A glutamine on one of the target's helices sat where both antibody chains met, hydrogen-bonded to the heavy and light CDR3 loops of the starting design. The target was large ribosomal subunit protein uL24 from Sulfurisphaera tokodaii, and the binder was an antibody Fv. Every structure and outcome here came from computation, and none from an assay.

Here is the target: MVSHKPSKQRLLLYNLPKHQRHKLLTAKLSKELQQQYGIKRLAIRKGDTVKVMRGDKDVLNFEGKVVEVNRKTGRIAIEGLTRKKADGTPVYRWIHASKVIITKLDLSDAKRKEIIERKRKAREEYLKKKEQTTEAK

And the starting Fv: VH: QVQLVQSGAEVKKPGASVKVSCKAFGYKSRFYLIHWVRQAPGQGLEWVGWINFYSGGTNYAQKFQGRVTMTRDTSISTAYMELSRLRSDDTAVYYCARRLYIQMYADIWGQGTMVTVSS VL: DIQMTQSPSSVSASVGDRVTIACRASESVFGELNWYQQRPGKAPQLLIYAANKLYSGVPSRFSGSGSGTDFTLTINSLQPEDFATYYCQQTMSATSTFGGGTKLEIK

Here is the predicted structure of the unmutated complex.
Amino acid sequence: MVSHKPSKQRLLLYNLPKHQRHKLLTAKLSKELQQQYGIKRLAIRKGDTVKVMRGDKDVLNFEGKVVEVNRKTGRIAIEGLTRKKADGTPVYRWIHASKVIITKLDLSDAKRKEIIERKRKAREEYLKKKEQTTEAK
Amino acid sequence: QVQLVQSGAEVKKPGASVKVSCKAFGYKSRFYLIHWVRQAPGQGLEWVGWINFYSGGTNYAQKFQGRVTMTRDTSISTAYMELSRLRSDDTAVYYCARRLYIQMYADIWGQGTMVTVSS
Amino acid sequence: DIQMTQSPSSVSASVGDRVTIACRASESVFGELNWYQQRPGKAPQLLIYAANKLYSGVPSRFSGSGSGTDFTLTINSLQPEDFATYYCQQTMSATSTFGGGTKLEIK
């Protein structure tokens, strides 16, 4: 019997292997950042600035700093993007990483710079191979 | 020896356009940005924008939005910056500078192109 | 745009002096800060990249420090060839910006 219950789907997300969880937080860079850094996508971190590209009209185009990330669900909380509970308490509106682009990077972590450099080198090698195939006329 | 060579000095009247060229020598790769930076007489450096030489993608300083167009011709390793509706305060030396993708700095600069805008 | 503020705008110093030039960003640029030297009539030349890394061929009397919003360029034992204007540049944002410059004069 195949389960389609929401709780089972949430459990599957929680139990993803560690090396796959960072993929849940992966988002495109803005076009400008893609051009500047020579890569297309990166895992979101706290301190990054993101812009909501899809979703409800009241969140669409909202841009702000990421204050929390949830690696298990692939969702992020953005500074200033909240809703009120019935008692008036503000809580963050959690947005899935797939719905945002990164517009500024937090580069305080030197290991993140190493990841970016590795991804950039891999992309350049891919593009060079693609050009060699095209130029073999 | 990698070198950027820019087109010669230009004298223009207000309202005209100018197109400055920047040709790369001694470097076969297309994976770099060309930055354009200007310097009015006696003034500091002002960033105008960049073009990604591989993709043709551009990014301009807000001050120049709507007046600047950056293009490139990959077949002759040349980048261009065109500035329209010239004013006297556009009088400056215009530099091109190369940044390799894996670097976050401009390591090679052109010699500069003086653009004079006067009546 | 991230604004870059340099101080002082000019400085007079003697050969052999230690000179320090400051650069402040309007928001964090982390370590994405370069320093350039421009001699009169010449294009700028890179001195320091990534806040504190010396570019190839630059004399070791030049050093950079800082992170976040506050950065310094230091010239130890000033030499006659160091007369120039010095600029900081942030490369954190896609819209790069320069500081206003610091003119170094020998007196």

Numbering runs sequentially along each chain. I'll mark binder residues VH or VL, and all others belong to the target.

Round one tried VH Met104Tyr, in CDR-H3, where the methionine rested against Tyr37. The predicted effect on binding was unfavorable. The tyrosine kept that contact and hydrogen-bonded to Arg120, but VH Ile102 lost its hold on that arginine, and the positive charge of VH Arg99 came close to it. The larger ring may have crowded the loop.

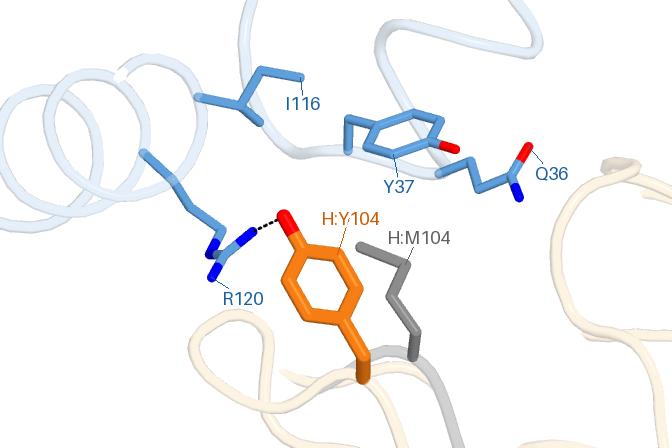
VH Met104Tyr near Tyr37 and Arg120, with the old side chain gray, the new one orange and target residues blue. In every panel, a dashed line is a polar contact in that particular model; a bond that most other predictions lack is treated as absent in the text.

Round two, VL Glu32Gln, changed a CDR-L1 glutamate that touched Leu107 and formed a salt bridge with Lys113. This variant was predicted to bind about as tightly as the start, which remained the current lead. Glutamine gave up the salt bridge but stayed against Leu107, suggesting that the charge added little.

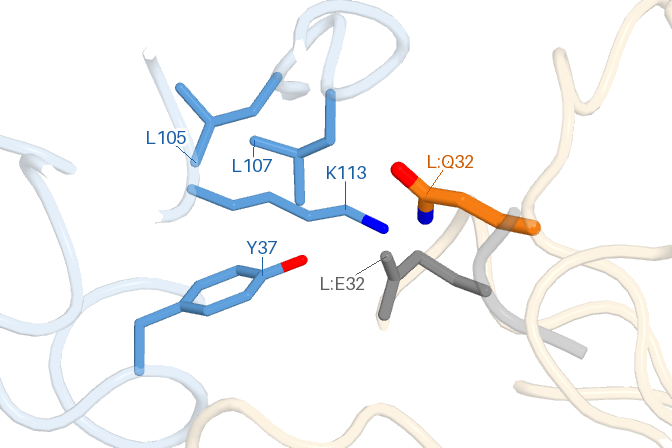
VL Glu32Gln with Leu107 and Lys113.

Next door, round three put VL Gly31Trp in place of a glycine that only grazed Lys113. Computed affinity turned out lower. The tryptophan lay against Leu107 and Ser108, but across the interface VH Asn52 and VH Ser55 lost hydrogen bonds to Gln35. Making room for the indole perhaps shifted the whole Fv.

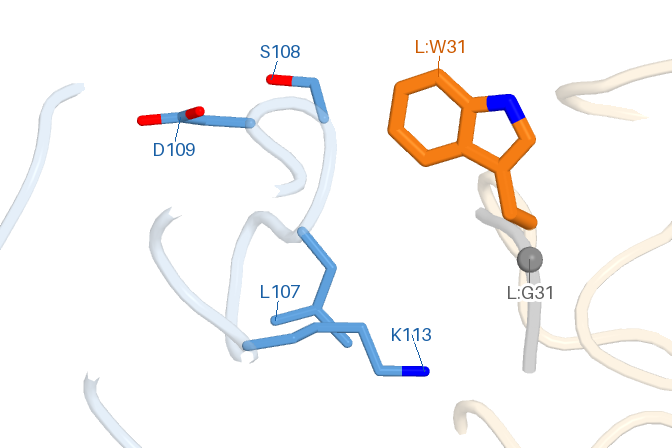
VL Gly31Trp with Leu107, Ser108 and Lys113.

Round four paired VH Ile102Val with VL Phe30Tyr. The isoleucine, in CDR-H3, leaned on Arg120, while the phenylalanine, in CDR-L1, covered the loop from Asp106 to Ser108. Modelled binding was slightly stronger, and this became the current lead. Valine met Ile116 and Glu117 as well as Arg120, and tyrosine kept the same loop contacts. The shorter side chain may have settled better against the helix, though neither substitution was tested alone.

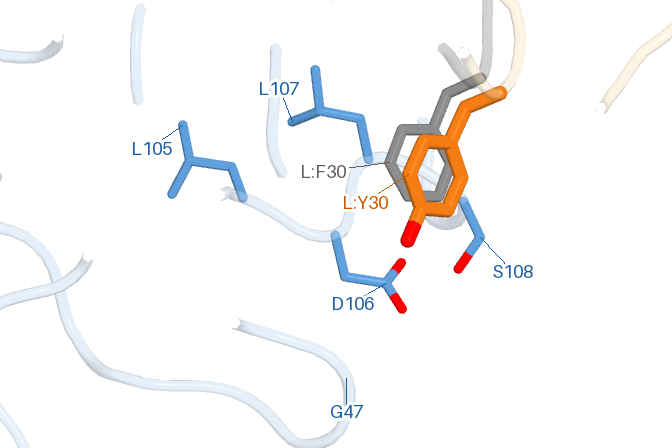
VL Phe30Tyr with Asp106, Leu107 and Ser108.

In round five, VL Ser93Tyr replaced a CDR-L3 serine that brushed Gln36, the glutamine I began with. Bearing this substitution, the Fv was expected to bind less strongly. The new residue made a backbone hydrogen bond to Gln36 and reached Lys104, but that lysine lost its salt bridge to VL Glu27, and VL Tyr30 came off Leu107. The ring seemingly gained its contacts at its neighbours' expense.

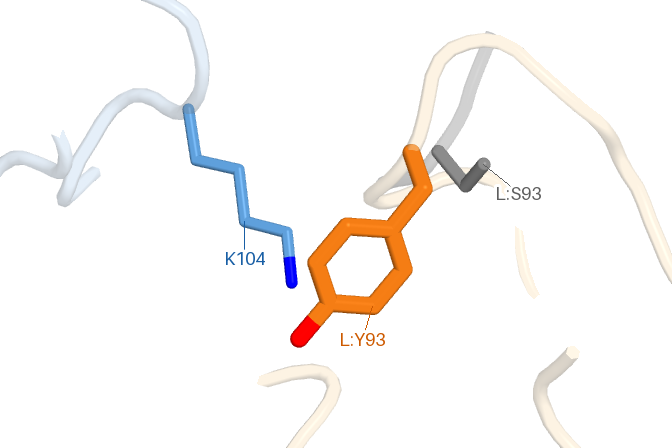
VL Ser93Tyr with Lys104.

Round six was VH Asn52Ser, in CDR-H2, where the asparagine hydrogen-bonded to the backbone and side chain of Gln35. So here was the deal: predicted binding was about the same, and the current lead stood. Serine made no lasting contact, while backbone hydrogen bonds appeared from CDR-H3 to Arg120 and from CDR-L3 to Tyr37. Those may have offset the loss.

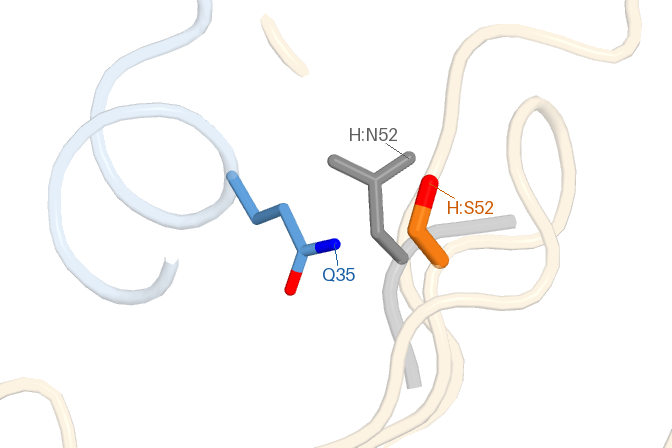
VH Asn52Ser with Gln35.

Round seven combined VL Gly31Asn and VL Met92Tyr. The glycine had no stable contact by then, and the methionine, in CDR-L3, lay on Leu105 and Leu107. The predicted effect on binding was highly favorable, and both were carried forward. The tyrosine still covered the leucines and added a hydrogen bond to the Leu105 backbone, whereas the asparagine found no steady partner. A ring tipped with a hydroxyl suits a loop offering both greasy side chains and exposed backbone. That was a plausible source of the gain, but the asparagine could have helped indirectly.

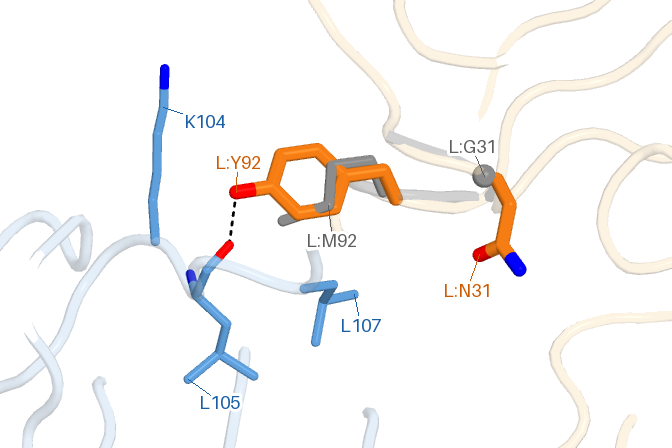
VL Met92Tyr and VL Gly31Asn with Lys104, Leu105 and Leu107.

Round eight brought VH Phe31Lys and VH Val102Trp. The CDR-H1 phenylalanine spanned Glu124, Leu127 and Lys128; the valine nestled against Ile116, Glu117 and Arg120, its backbone bonded to Lys113. This variant was predicted to bind far less tightly than the current lead. Lysine kept only Glu124, tryptophan sat further along the helix on Arg120 and Glu124, and the salt bridge from VH Arg30 to Glu131 broke. The indole was probably too big for the valine's niche, although the two effects were not separated.

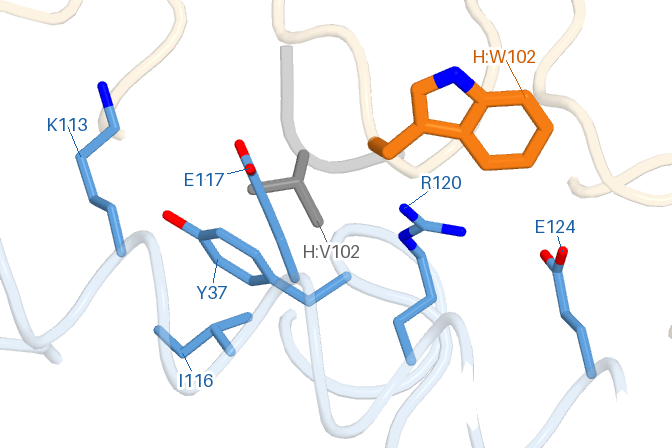
VH Val102Trp with Ile116, Glu117, Arg120 and Glu124.

In round nine, VH Trp50Leu removed a CDR-H2 ring that pressed on Gln35. Computed affinity turned out essentially unchanged, and the tryptophan stayed. Leucine hardly reached Gln35, but VH Asn59 picked up contacts with the target's Glu32, which may have compensated.

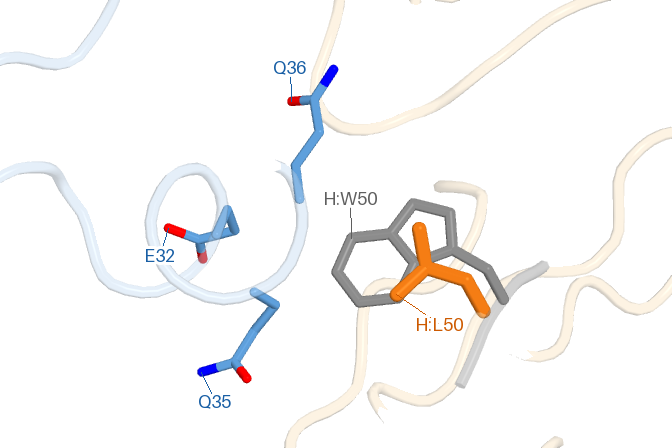
VH Trp50Leu with the target's Glu32, Gln35 and Gln36.

Round ten took up VL Ala94Pro, at a CDR-L3 alanine in faint contact with the target's Glu32 and Gln36. Modelled binding was slightly stronger than that of the current lead, so the proline was kept. It fitted against both residues and Leu33 too. Its compact ring likely filled a small gap beside the helix, and may also have stiffened the loop.

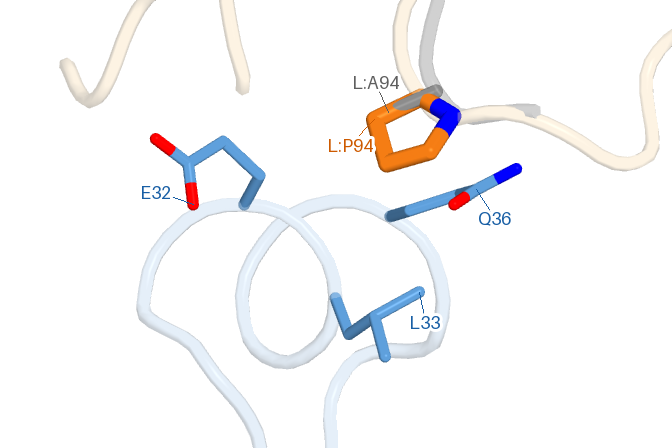
VL Ala94Pro with the target's Glu32, Leu33 and Gln36.

Round eleven joined VH Tyr101Phe to VL Asn31Trp. The CDR-H3 tyrosine touched Gly38 and Arg120, and the asparagine just skimmed Lys113. Bearing these substitutions, the Fv was expected to bind less strongly. Phenylalanine stayed on Gly38 and met Arg120 through a backbone hydrogen bond, tryptophan reached Ser108, and VH lost packing on Glu117, Leu127 and Lys128. Given round three, I suspect the tryptophan, but the missing hydroxyl could also have mattered.

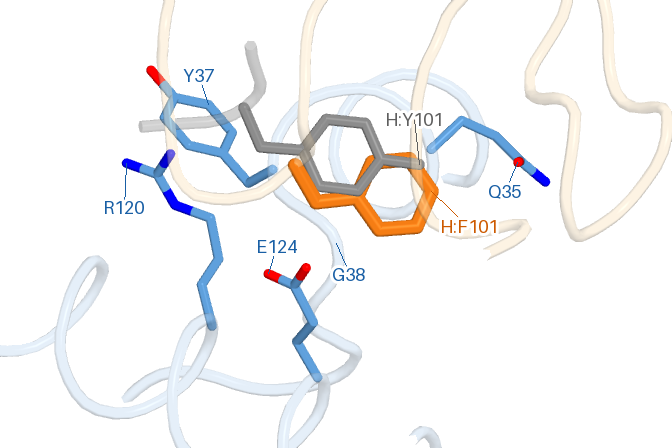
VH Tyr101Phe with Tyr37, Gly38 and Arg120.

Round twelve, VH Phe31Tyr, added a hydroxyl to the ring lying across Glu124, Leu127 and Lys128. The upshot was about the same predicted binding, so phenylalanine remained. Tyrosine held those contacts and hydrogen-bonded to Glu131 and the Lys128 backbone, while VL Tyr92 lost its packing on Leu105. Exposed hydrogen bonds compete with water, which could be why these bought so little.

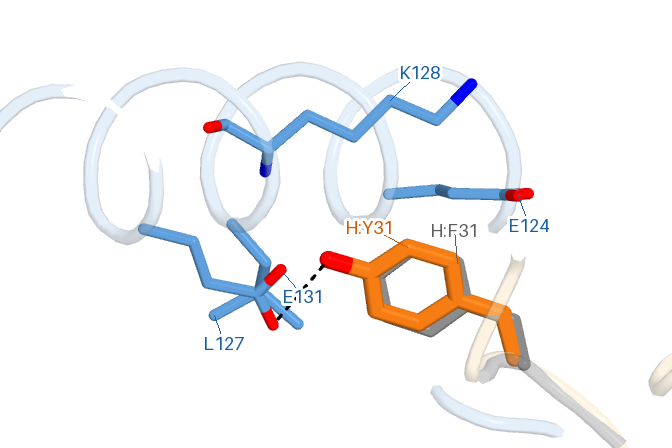
VH Phe31Tyr with Glu124, Leu127, Lys128 and Glu131.

Round thirteen tried VH Met104Asn, with the methionine now against Gln36 and Tyr37. The predicted effect on binding was favorable, giving a new current lead. Asparagine itself scarcely touched Lys113. Yet VH Tyr101 gained Gln36, and VH Val102 packed against Ile116 and bonded through its backbone to Lys113. Taken with the tyrosine in round one, this suggested that a smaller residue here let the rest of CDR-H3 settle onto the target.

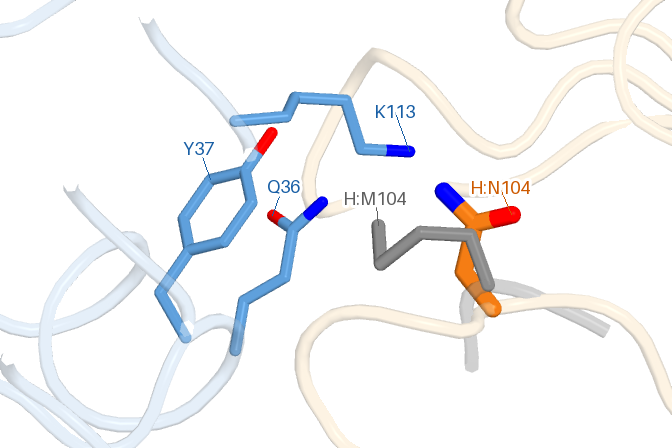
VH Met104Asn with Gln36, Tyr37 and Lys113.

In round fourteen, VL Glu27Ser replaced the CDR-L1 glutamate that paired with Lys104. The variant was predicted to bind about as tightly as the current lead and was set aside. Serine made no sustained contact, so this salt bridge, perhaps screened by solvent, seemed dispensable.

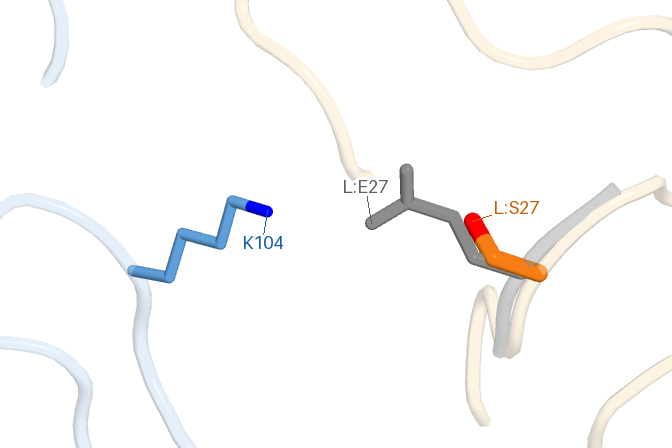
VL Glu27Ser with Lys104.

Round fifteen combined VH Phe31Lys with VH Tyr54Trp. The phenylalanine still spanned Glu124, Leu127 and Lys128, and the CDR-H2 tyrosine touched Leu127 and hydrogen-bonded to Glu131. Computed affinity turned out much the same, and neither was adopted. Lysine retained only Glu124, tryptophan made glancing contacts, and the salt bridge to Glu131 went again. The contacts didn't explain that tolerance, but it pointed toward VH Val102Trp as the likelier problem in round eight.

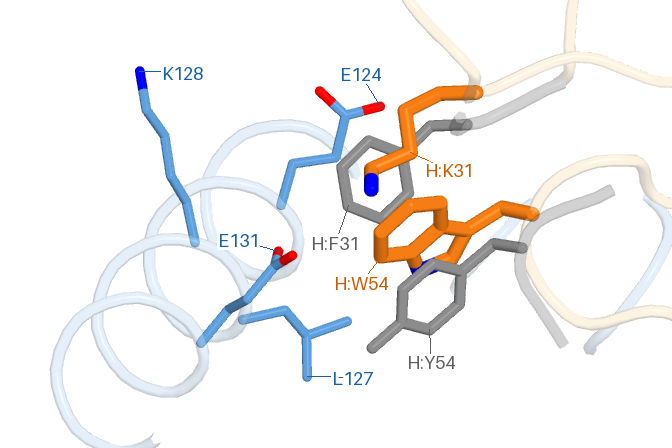
VH Phe31Lys and VH Tyr54Trp with Glu124, Leu127, Lys128 and Glu131.

Round sixteen was VL Tyr92Val. The tyrosine covered Leu105 and Leu107, hydrogen-bonded to the Leu105 backbone, and used its own backbone to reach Gln36. Modelled binding was far weaker than that of the current lead. Valine touched only Lys104, and VL Tyr30 slipped off Leu107 and Ser108. Being hydrophobic apparently wasn't enough without the length to reach the leucines.

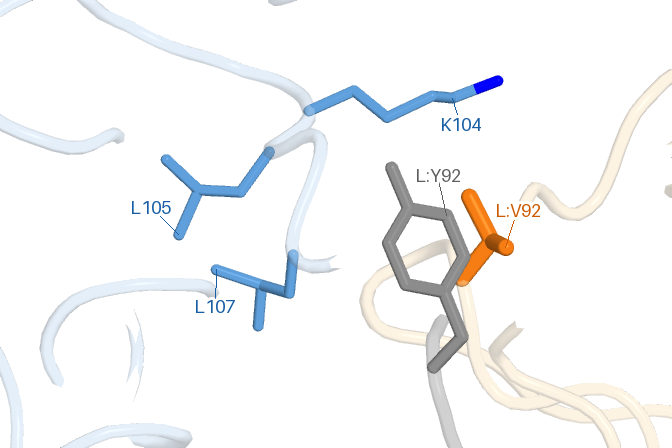
VL Tyr92Val with Lys104, Leu105 and Leu107.

The best design overall was therefore the one from round thirteen, carrying VH Ile102Val and VH Met104Asn with VL Phe30Tyr, VL Gly31Asn, VL Met92Tyr and VL Ala94Pro. It was predicted to bind far better than the start, with a confidently modelled interface.

Here is its sequence: VH: QVQLVQSGAEVKKPGASVKVSCKAFGYKSRFYLIHWVRQAPGQGLEWVGWINFYSGGTNYAQKFQGRVTMTRDTSISTAYMELSRLRSDDTAVYYCARRLYVQNYADIWGQGTMVTVSS VL: DIQMTQSPSSVSASVGDRVTIACRASESVYNELNWYQQRPGKAPQLLIYAANKLYSGVPSRFSGSGSGTDFTLTINSLQPEDFATYYCQQTYSPTSTFGGGTKLEIK

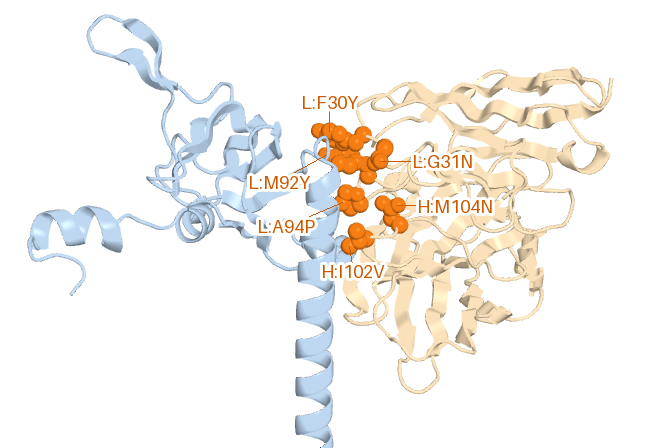
The whole final complex, with the target pale blue, the binder pale orange and side chains that differ from the start as orange spheres.

So what did this target want? Most clearly, the predictions favored tyrosine at VL 92, covering Leu105 and Leu107 and bonding to the loop's backbone, with an aromatic at VL 30 alongside. Against the helices they favored compact residues: proline at VL 94 by Leu33, asparagine at VH 104 and, on paired evidence only, valine at VH 102 by Ile116, Glu117 and Arg120. Between these patches, Gln36 was held by the CDR-L3 backbone and VH Tyr101.

The predictions were largely indifferent to the salt bridges with Lys104 and Lys113, to individual CDR-H2 contacts with Gln35, and to extra hydrogen bonds near Glu131. They disfavored shortening VL 92 to valine, and putting large aromatics at VL 31, VL 93, VH 104 and probably VH 102, where each ring made contacts of its own while other residues lost theirs.